User: The target is a bacterial response regulator.

Target sequence: MLIVDDNADAAEMMAMLLSSYGHQVQTAGDAESTLRIANEFVPDVILLDIGLLGTDGHTVARILRRDPRFLGTILIALTGYGSARDRERSLESGFDHHVVKPAQIDQLLALIGTPDE

Starting binder: DEAEEEEISDSVAQAALIFAYFMLRISKSGKFKISEKVEKRLEKIIEKARKKKGDSDLVEQLMKLIEELKSSPGKDDARKMFKKFARMLEKNQ

The predicted pose of the binder on its target:
Amino acid sequence: MLIVDDNADAAEMMAMLLSSYGHQVQTAGDAESTLRIANEFVPDVILLDIGLLGTDGHTVARILRRDPRFLGTILIALTGYGSARDRERSLESGFDHHVVKPAQIDQLLALIGTPDE
Amino acid sequence: DEAEEEEISDSVAQAALIFAYFMLRISKSGKFKISEKVEKRLEKIIEKARKKKGDSDLVEQLMKLIEELKSSPGKDDARKMFKKFARMLEKNQ
Repeated sequence: MLIVDDNADAAEMMAMLLSSYGHQVQTAGDAESTLRIANEFVPDVILLDIGLLGTDGHTVARILRRDPRFLGTILIALTGYGSARDRERSLESGFDHHVVKPAQIDQLLALIGTPDE
Repeated sequence: DEAEEEEISDSVAQAALIFAYFMLRISKSGKFKISEKVEKRLEKIIEKARKKKGDSDLVEQLMKLIEELKSSPGKDDARKMFKKFARMLEKNQ
């Protein structure tokens, strides 16, 4: 799976937590590196912290959804914005799930699923 | 009233949740032992972080917990998490 957050410490902390549950986790800090890394190994799940990426996060989601390789990829938006308008915007951009921070870890684990091993 | 309560940012709340869940997770795995007193404090941190509300001392409680955990060093992963979490708290100040 791929974690996208422009705060490298936050991405690494989330990666350490999810790795403790058995996931194989990579991180990306911006839209360009997200697209590059996704093209290299086609992750099953992408968790985008769009509260920090803003419009770039929505743009990344739209690009990924236009590529048939990512039709099965679960896109999760993690954001500080929980309004009906913000949720609608996430769905329009192609996210499967919109999660408002602070996210319950059990909720994230359920959306991410069991490690592929 | 809301004016008397300090709200923490969503980034600090998320970091607090990640830190607390990670510490409880590695404690349950047997890789890093923590006392029942520390477990209860971690659970209180989770509760306060989920609400983004609470007393104004959440950050102070987190820093005190980090200092206490330094005296009981576990695996390198636990120490690494302490450092990353402390940096995140400083950046959001």

Reply: All structures and binding changes here are computed predictions, not measurements.

User: Round 1 makes the swaps L17R, R50I, K52Q and M88Y. Binder Leu17 and Lys52 rest on target Pro102, Arg50 grazes target Gln104, and Met88 covers target Asp9, Ala10 and Met13. What happens?

Reply: Predicted binding is greatly reduced, and the binder has no reliable placement. A charge beside nonpolar Pro102 could be costly, but any of the four swaps may contribute. The start remains the parent sequence.

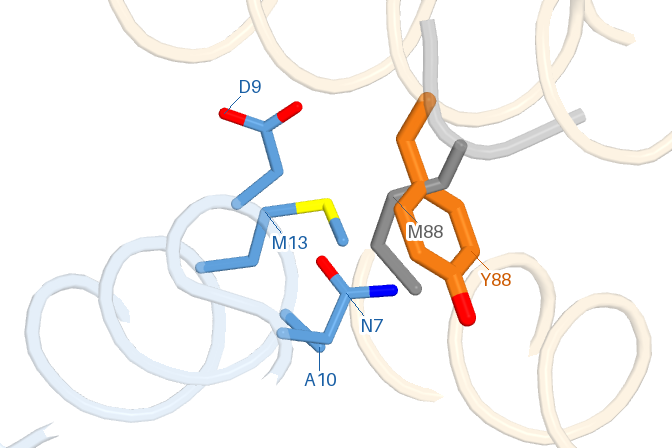
M88Y is shown by target Asn7, Asp9, Ala10 and Met13, with the old side chain gray, the new one orange and target residues blue. The close-ups each come from a single predicted structure, whose polar contacts are dashed; only those that persist from model to model count as bonds in the text.

User: Round 2 pairs M81L with M88H, both on helix 4. Binder Met81 lies against target Met13 and Met16, and Met88 against target Asp9, Ala10 and Met13.

Reply: This underperforms badly in silico and is dropped. Leu81 keeps both partners, while His88 retains only Met13. A polar ring may cover that patch poorly, though the leucine could also matter.

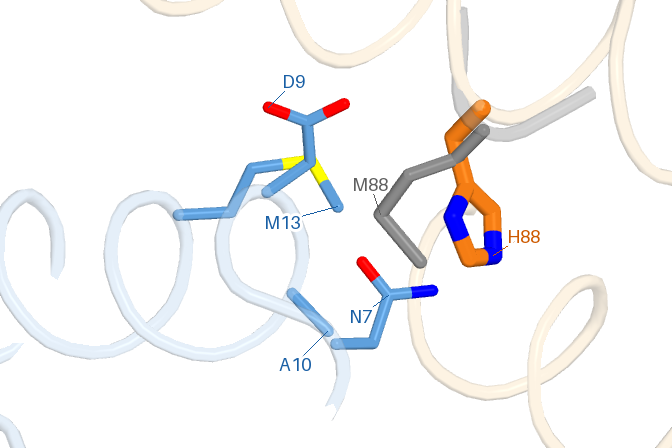
M88H is shown with target Asn7, Asp9, Ala10 and Met13.

User: What about Y21H and F85M in round 3? Binder Tyr21 touches target Leu17 and Ile105, and Phe85 touches target Met13.

Reply: Predicted affinity increases, making this the parent sequence. Both new residues keep the old partners. Binder Ser11, Ala15 and Arg25 gain contacts with target Lys101, Met13 and Ser20, respectively, while Met88 leaves target Met13 and Lys91 loses its salt bridge to target Asp9. Smaller side chains may let the helices settle differently.

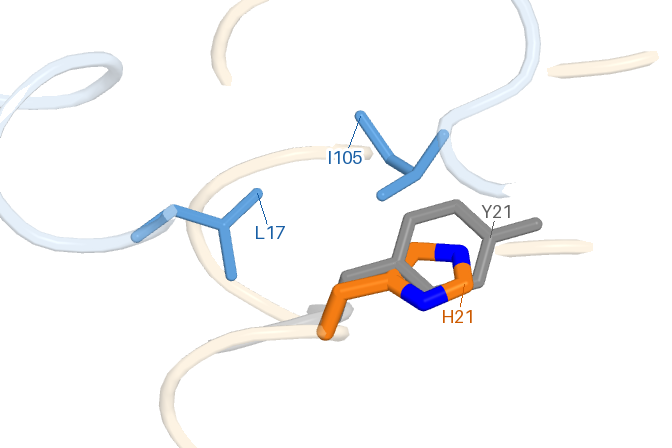
Y21H is shown with target Leu17 and Ile105.

User: Round 4 combines Q14K, A15Y, R25L and M88V. Binder Gln14 and Arg25 hydrogen-bond to the backbone of target Ala103 and to target Ser20, respectively. Ala15 meets target Met13, and Met88 target Asp9 and Ala10.

Reply: It scores far below the parent sequence, which stays. No dependable complex emerges. Tyrosine may crowd the space alanine occupied, or the Gln14 hydrogen bond may be missed.

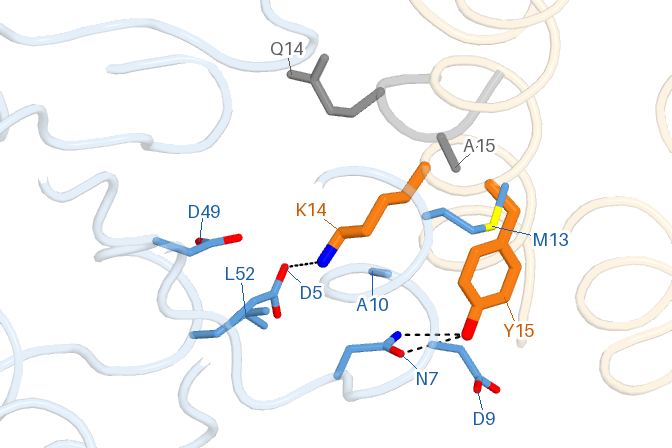
Q14K and A15Y are shown with target residues including Asp9, Ala10 and Met13.

User: Round 5 tries D10A and M88F. Binder Asp10 sits against target Lys101, and Met88 against target Asp9 and Ala10.

Reply: Predicted binding is improved, and both swaps carry forward. Binder Ala10 still meets Lys101, and Phe88 spans target Asn7, Ala10 and Met13. Binder Ala3 also gains a backbone hydrogen bond to target Tyr81. The ring plausibly gives better nonpolar coverage, while alanine favors the helix, so either could help.

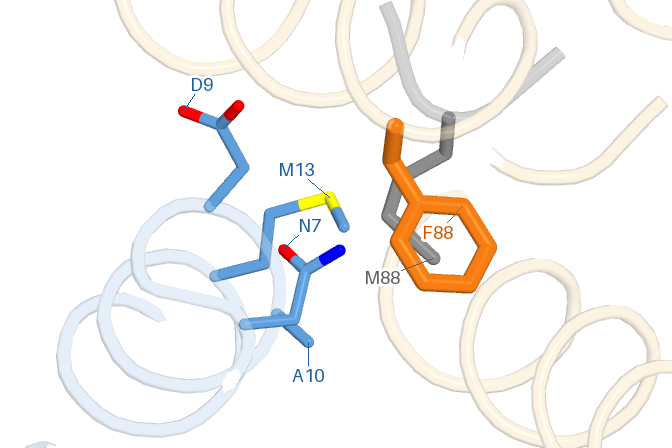
M88F is shown with target Asn7, Asp9, Ala10 and Met13.

User: Round 6 puts K48L and R50D into helix 2. Binder Lys48 has no lasting target contact, and Arg50 hydrogen-bonds to target Gln104.

Reply: Predicted binding is essentially unchanged, so neither is kept. Leu48 stays clear of the target, and Asp50 also hydrogen-bonds to Gln104, whose amide can both donate and accept.

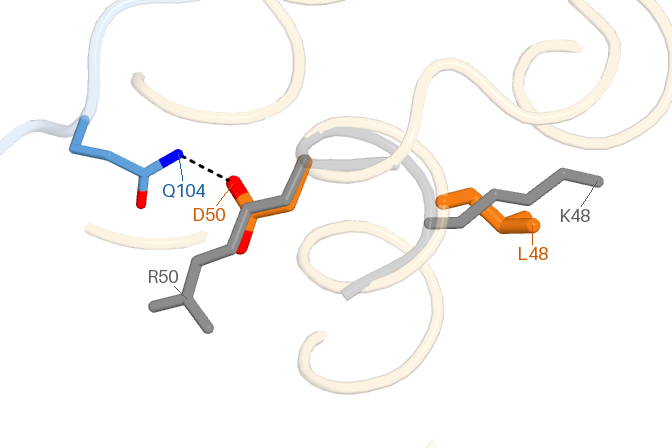
R50D and K48L are shown with target Gln104.

User: And K53E with M81F in round 7? Binder Lys53 is in a loop clear of the target, while Met81 touches target Met13 and Met16.

Reply: The variant scores level with the parent sequence, which stands. Glu53 finds no partner, and Phe81 contacts both methionines. Their flexible side chains can apparently accommodate a ring.

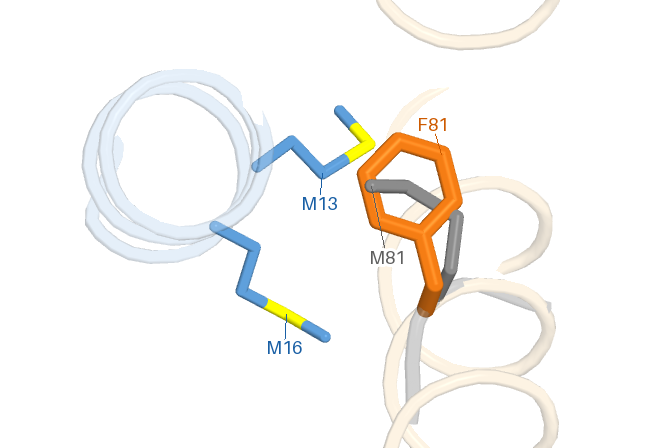
M81F is shown with target Met13 and Met16.

User: Round 8 brings R25H and M81E. Binder Arg25 hydrogen-bonds to target Ser20 and leans on target Tyr21, and Met81 covers target Met13 and Met16.

Reply: Predicted affinity decreases sharply, so both are discarded. His25 keeps both neighbors but only the backbone hydrogen bond. Glu81 loses Met13, and binder Lys80 and Lys84 shed contacts too. A charge against the nonpolar methionines is the likelier cause.

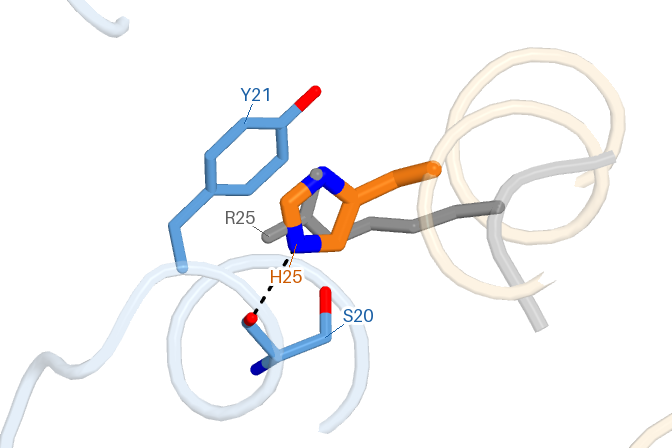
R25H is shown with target Ser20 and Tyr21.

User: Round 9 has E7A, R50A, R87L and F88Y. Binder Glu7 forms a salt bridge with target Lys101 and touches the target's Gly80 loop, close to acidic Asp49. Arg50 bonds to target Gln104, Arg87 pairs with target Asp9, and Phe88 covers target Asn7, Ala10 and Met13.

Reply: It underperforms the parent sequence in silico and is set aside. Tyr88 keeps its partners, but the other swaps remove both salt bridges and the Gln104 bond. Those losses may add up, or the added hydroxyl may fit poorly.

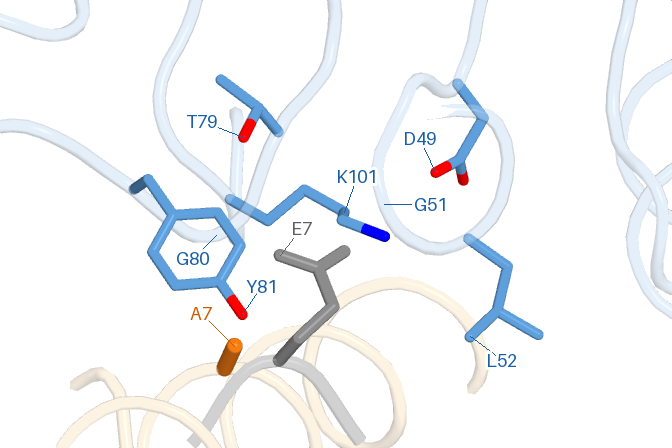
E7A is shown with target Asp49, Gly80, Tyr81 and Lys101.

User: Round 10 is L17Q with D77F. Binder Leu17 touches target Pro102 and Ile105, and Asp77 brushes target Met16.

Reply: Predicted affinity holds steady, and the parent sequence stays. Gln17 retains only Ile105, and Phe77 has no stable contact. Position 17 seems to tolerate an uncharged polar residue.

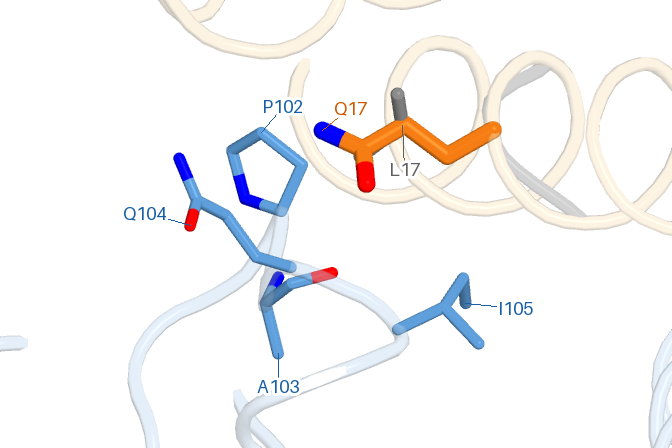
L17Q is shown with target Pro102, Ala103, Gln104 and Ile105.

User: How about E7L and R25E in round 11? Binder Glu7 pairs with target Lys101 near target Asp49, and Arg25 bonds to target Ser20 beside target Tyr21.

Reply: They score about the same as the parent sequence and are not adopted. Leu7 touches target Gly80 and Tyr81, and Glu25 only Tyr21. Neither the salt bridge nor the Ser20 bonds look essential, and relief from Asp49's like charge may offset the losses.

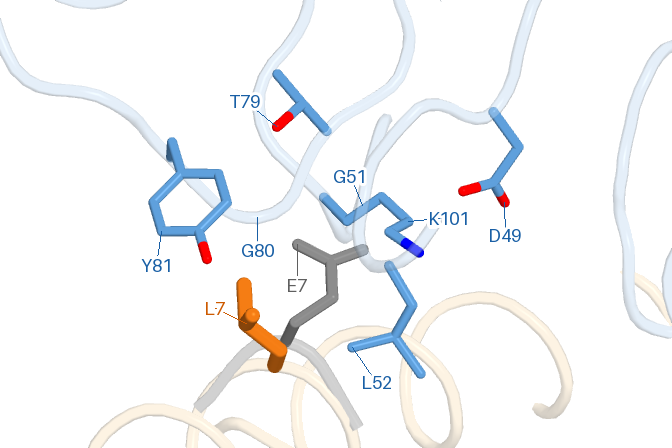
E7L is shown with target Asp49, Gly80, Tyr81 and Lys101.

User: Round 12 tries R25L and K91I. Binder Arg25 has its hydrogen bonds to target Ser20, and Lys91 skims target Asn7.

Reply: Predicted binding is again unchanged, leaving the parent sequence in place. Leu25 rests on target Ser20 and Tyr21 without hydrogen bonds, and Ile91 has no steady partner. R25L alone therefore probably does not explain round 4.

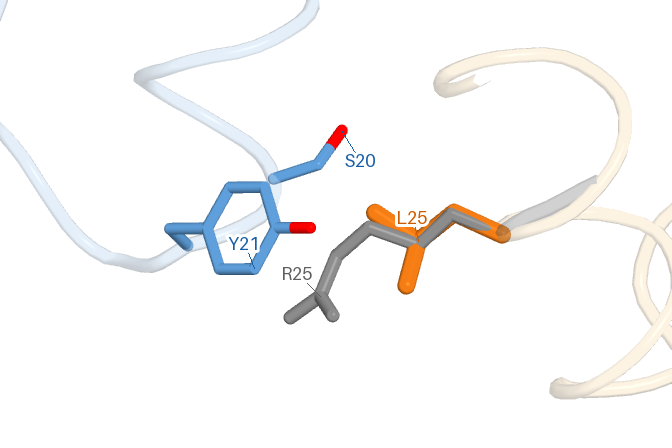
R25L is shown with target Ser20 and Tyr21.

User: Round 13 makes F22M and F88I. Binder Phe22 lies on target Met16 and Leu17, and Phe88 on target Asn7, Ala10 and Met13.

Reply: Predicted binding is reduced, so both rings stay. Met22 keeps its partners and adds target Ser20, whereas Ile88 touches only target Asp9 and Ala10. A short, branched residue may not replace the ring's reach, although Met22 could share responsibility.

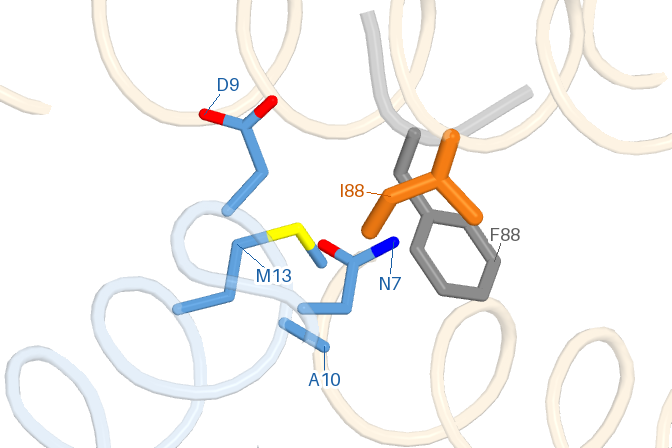
F88I is shown with target Asn7, Asp9, Ala10 and Met13.

User: Round 14 combines D1S, E4M, L17I and R25E. Binder Asp1 is free of the target, and Glu4 grazes target Leu52 and Tyr81. Leu17 meets target Pro102 and Ile105, and Arg25 target Ser20 and Tyr21.

Reply: This outperforms the parent sequence in silico and replaces it. Ser1 remains free, Met4 brushes Tyr81, Ile17 keeps both partners, and Glu25 holds only Tyr21. The contacts do not explain the gain. Isoleucine may fit more snugly, or fewer acidic residues at the binder's tip may help.

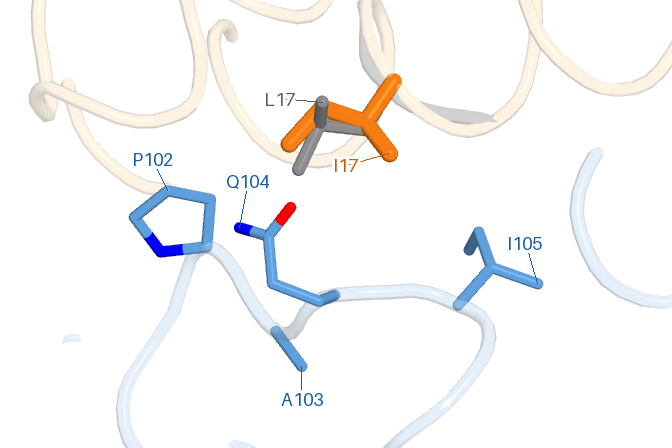
L17I is shown with target Pro102, Ala103, Gln104 and Ile105.

User: Round 15 has A3M, E7N, A10K and H21L. Binder Ala3 bonds to target Tyr81, Glu7 and Ala10 contact target Lys101, and His21 touches target Leu17 and Ile105.

Reply: Predicted affinity decreases steeply, and the swaps are dropped. The binder shifts, and all four positions lose steady contact. Putting lysine beside Lys101 while removing Glu7's negative charge could cause repulsion.

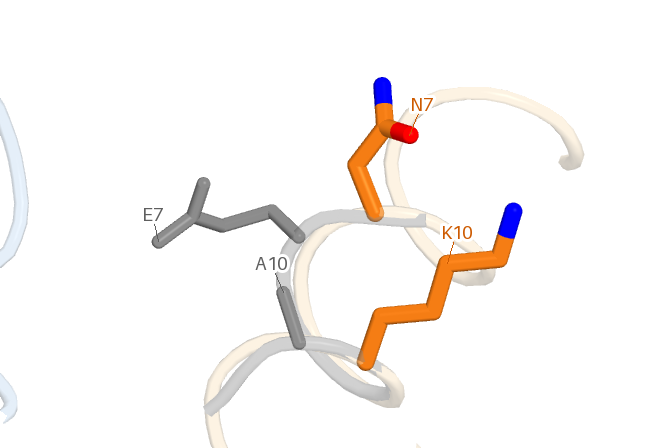
E7N and A10K are shown with the old binder laid onto the new pose and no target residue near enough to draw.

User: Round 16 is I18V with S27D. Binder Ile18 nestles among target Met13, Met14 and Leu17, while Ser27 has no steady target contact.

Reply: It scores far below the parent sequence, which is retained. Val18 keeps the same partners and Asp27 has none, so the contacts hardly explain the drop. Valine may underfill the nonpolar site, or aspartate may destabilize helix 1.

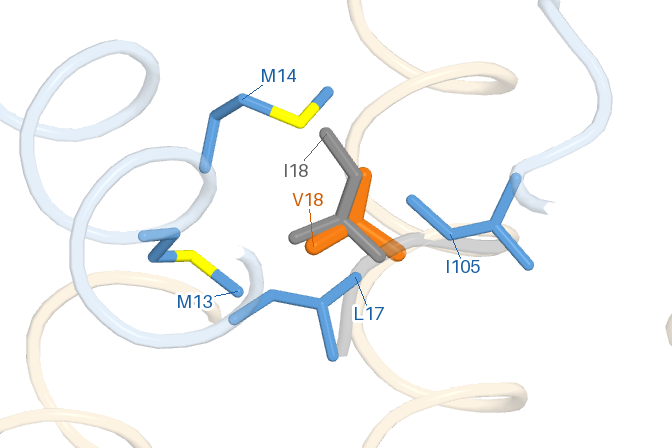
I18V is shown with target Met13, Met14, Leu17 and Ile105.

User: Round 17 tries F22N and R87Q. Binder Phe22 covers target Met16, Leu17 and Ser20, and Arg87 forms a salt bridge with target Asp9.

Reply: Predicted binding is reduced, and neither is kept. Asn22 hydrogen-bonds to the backbone of target Met13 and Leu17 but leaves Met16 and Ser20. Gln87 only grazes Asp9, which pairs with binder Lys91 instead. The new polar contacts apparently do not repay the lost ring and arginine.

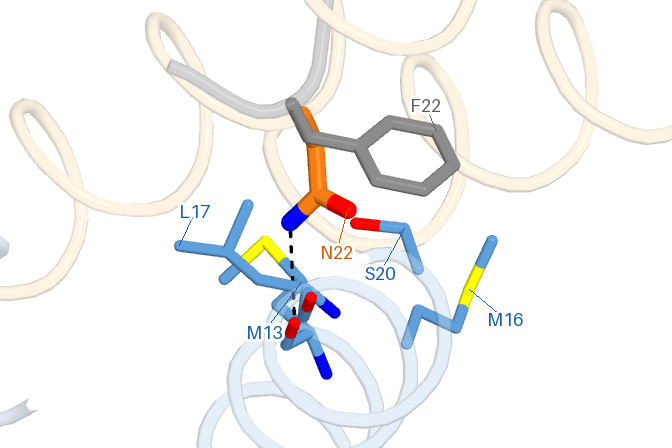
F22N is shown with target Met13, Met16, Leu17 and Ser20.

User: Which design is best overall, and what does this target want?

Reply: The round 14 design scores far above the start and has a confidently predicted interface. It carries D1S, E4M, D10A, L17I, Y21H, R25E, F85M and M88F.

Final binder: SEAMEEEISASVAQAAIIFAHFMLEISKSGKFKISEKVEKRLEKIIEKARKKKGDSDLVEQLMKLIEELKSSPGKDDARKMFKKMARFLEKNQ

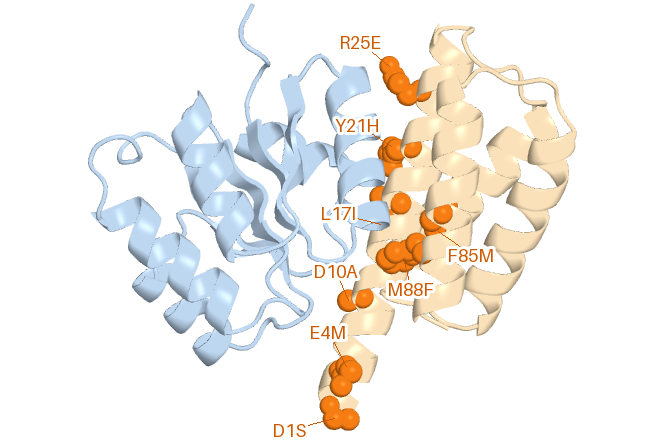
The final complex has the target in pale blue and the binder in pale orange, with side chains that differ from the start as orange spheres.

The predictions favor nonpolar coverage of the target helix bearing Met13, Met16 and Leu17. The binder supplies it through Ile18, Phe22, methionine or phenylalanine at 81, Met85 and Phe88, with Arg87 pairing with target Asp9 at the edge.

Along the target's Lys101 to Ile105 stretch, they favor small binder Ala10, hydrogen bonds from Ser11 and Gln14, an uncharged residue such as isoleucine at 17, and His21. Binder positions 7, 25 and 50 accept some quite different side chains.

They disfavor charge at binder position 81, positive charge at 10 or 17, smaller residues at 18 or 22, and replacing Phe88. Because every swap comes with others, these individual preferences remain inferences.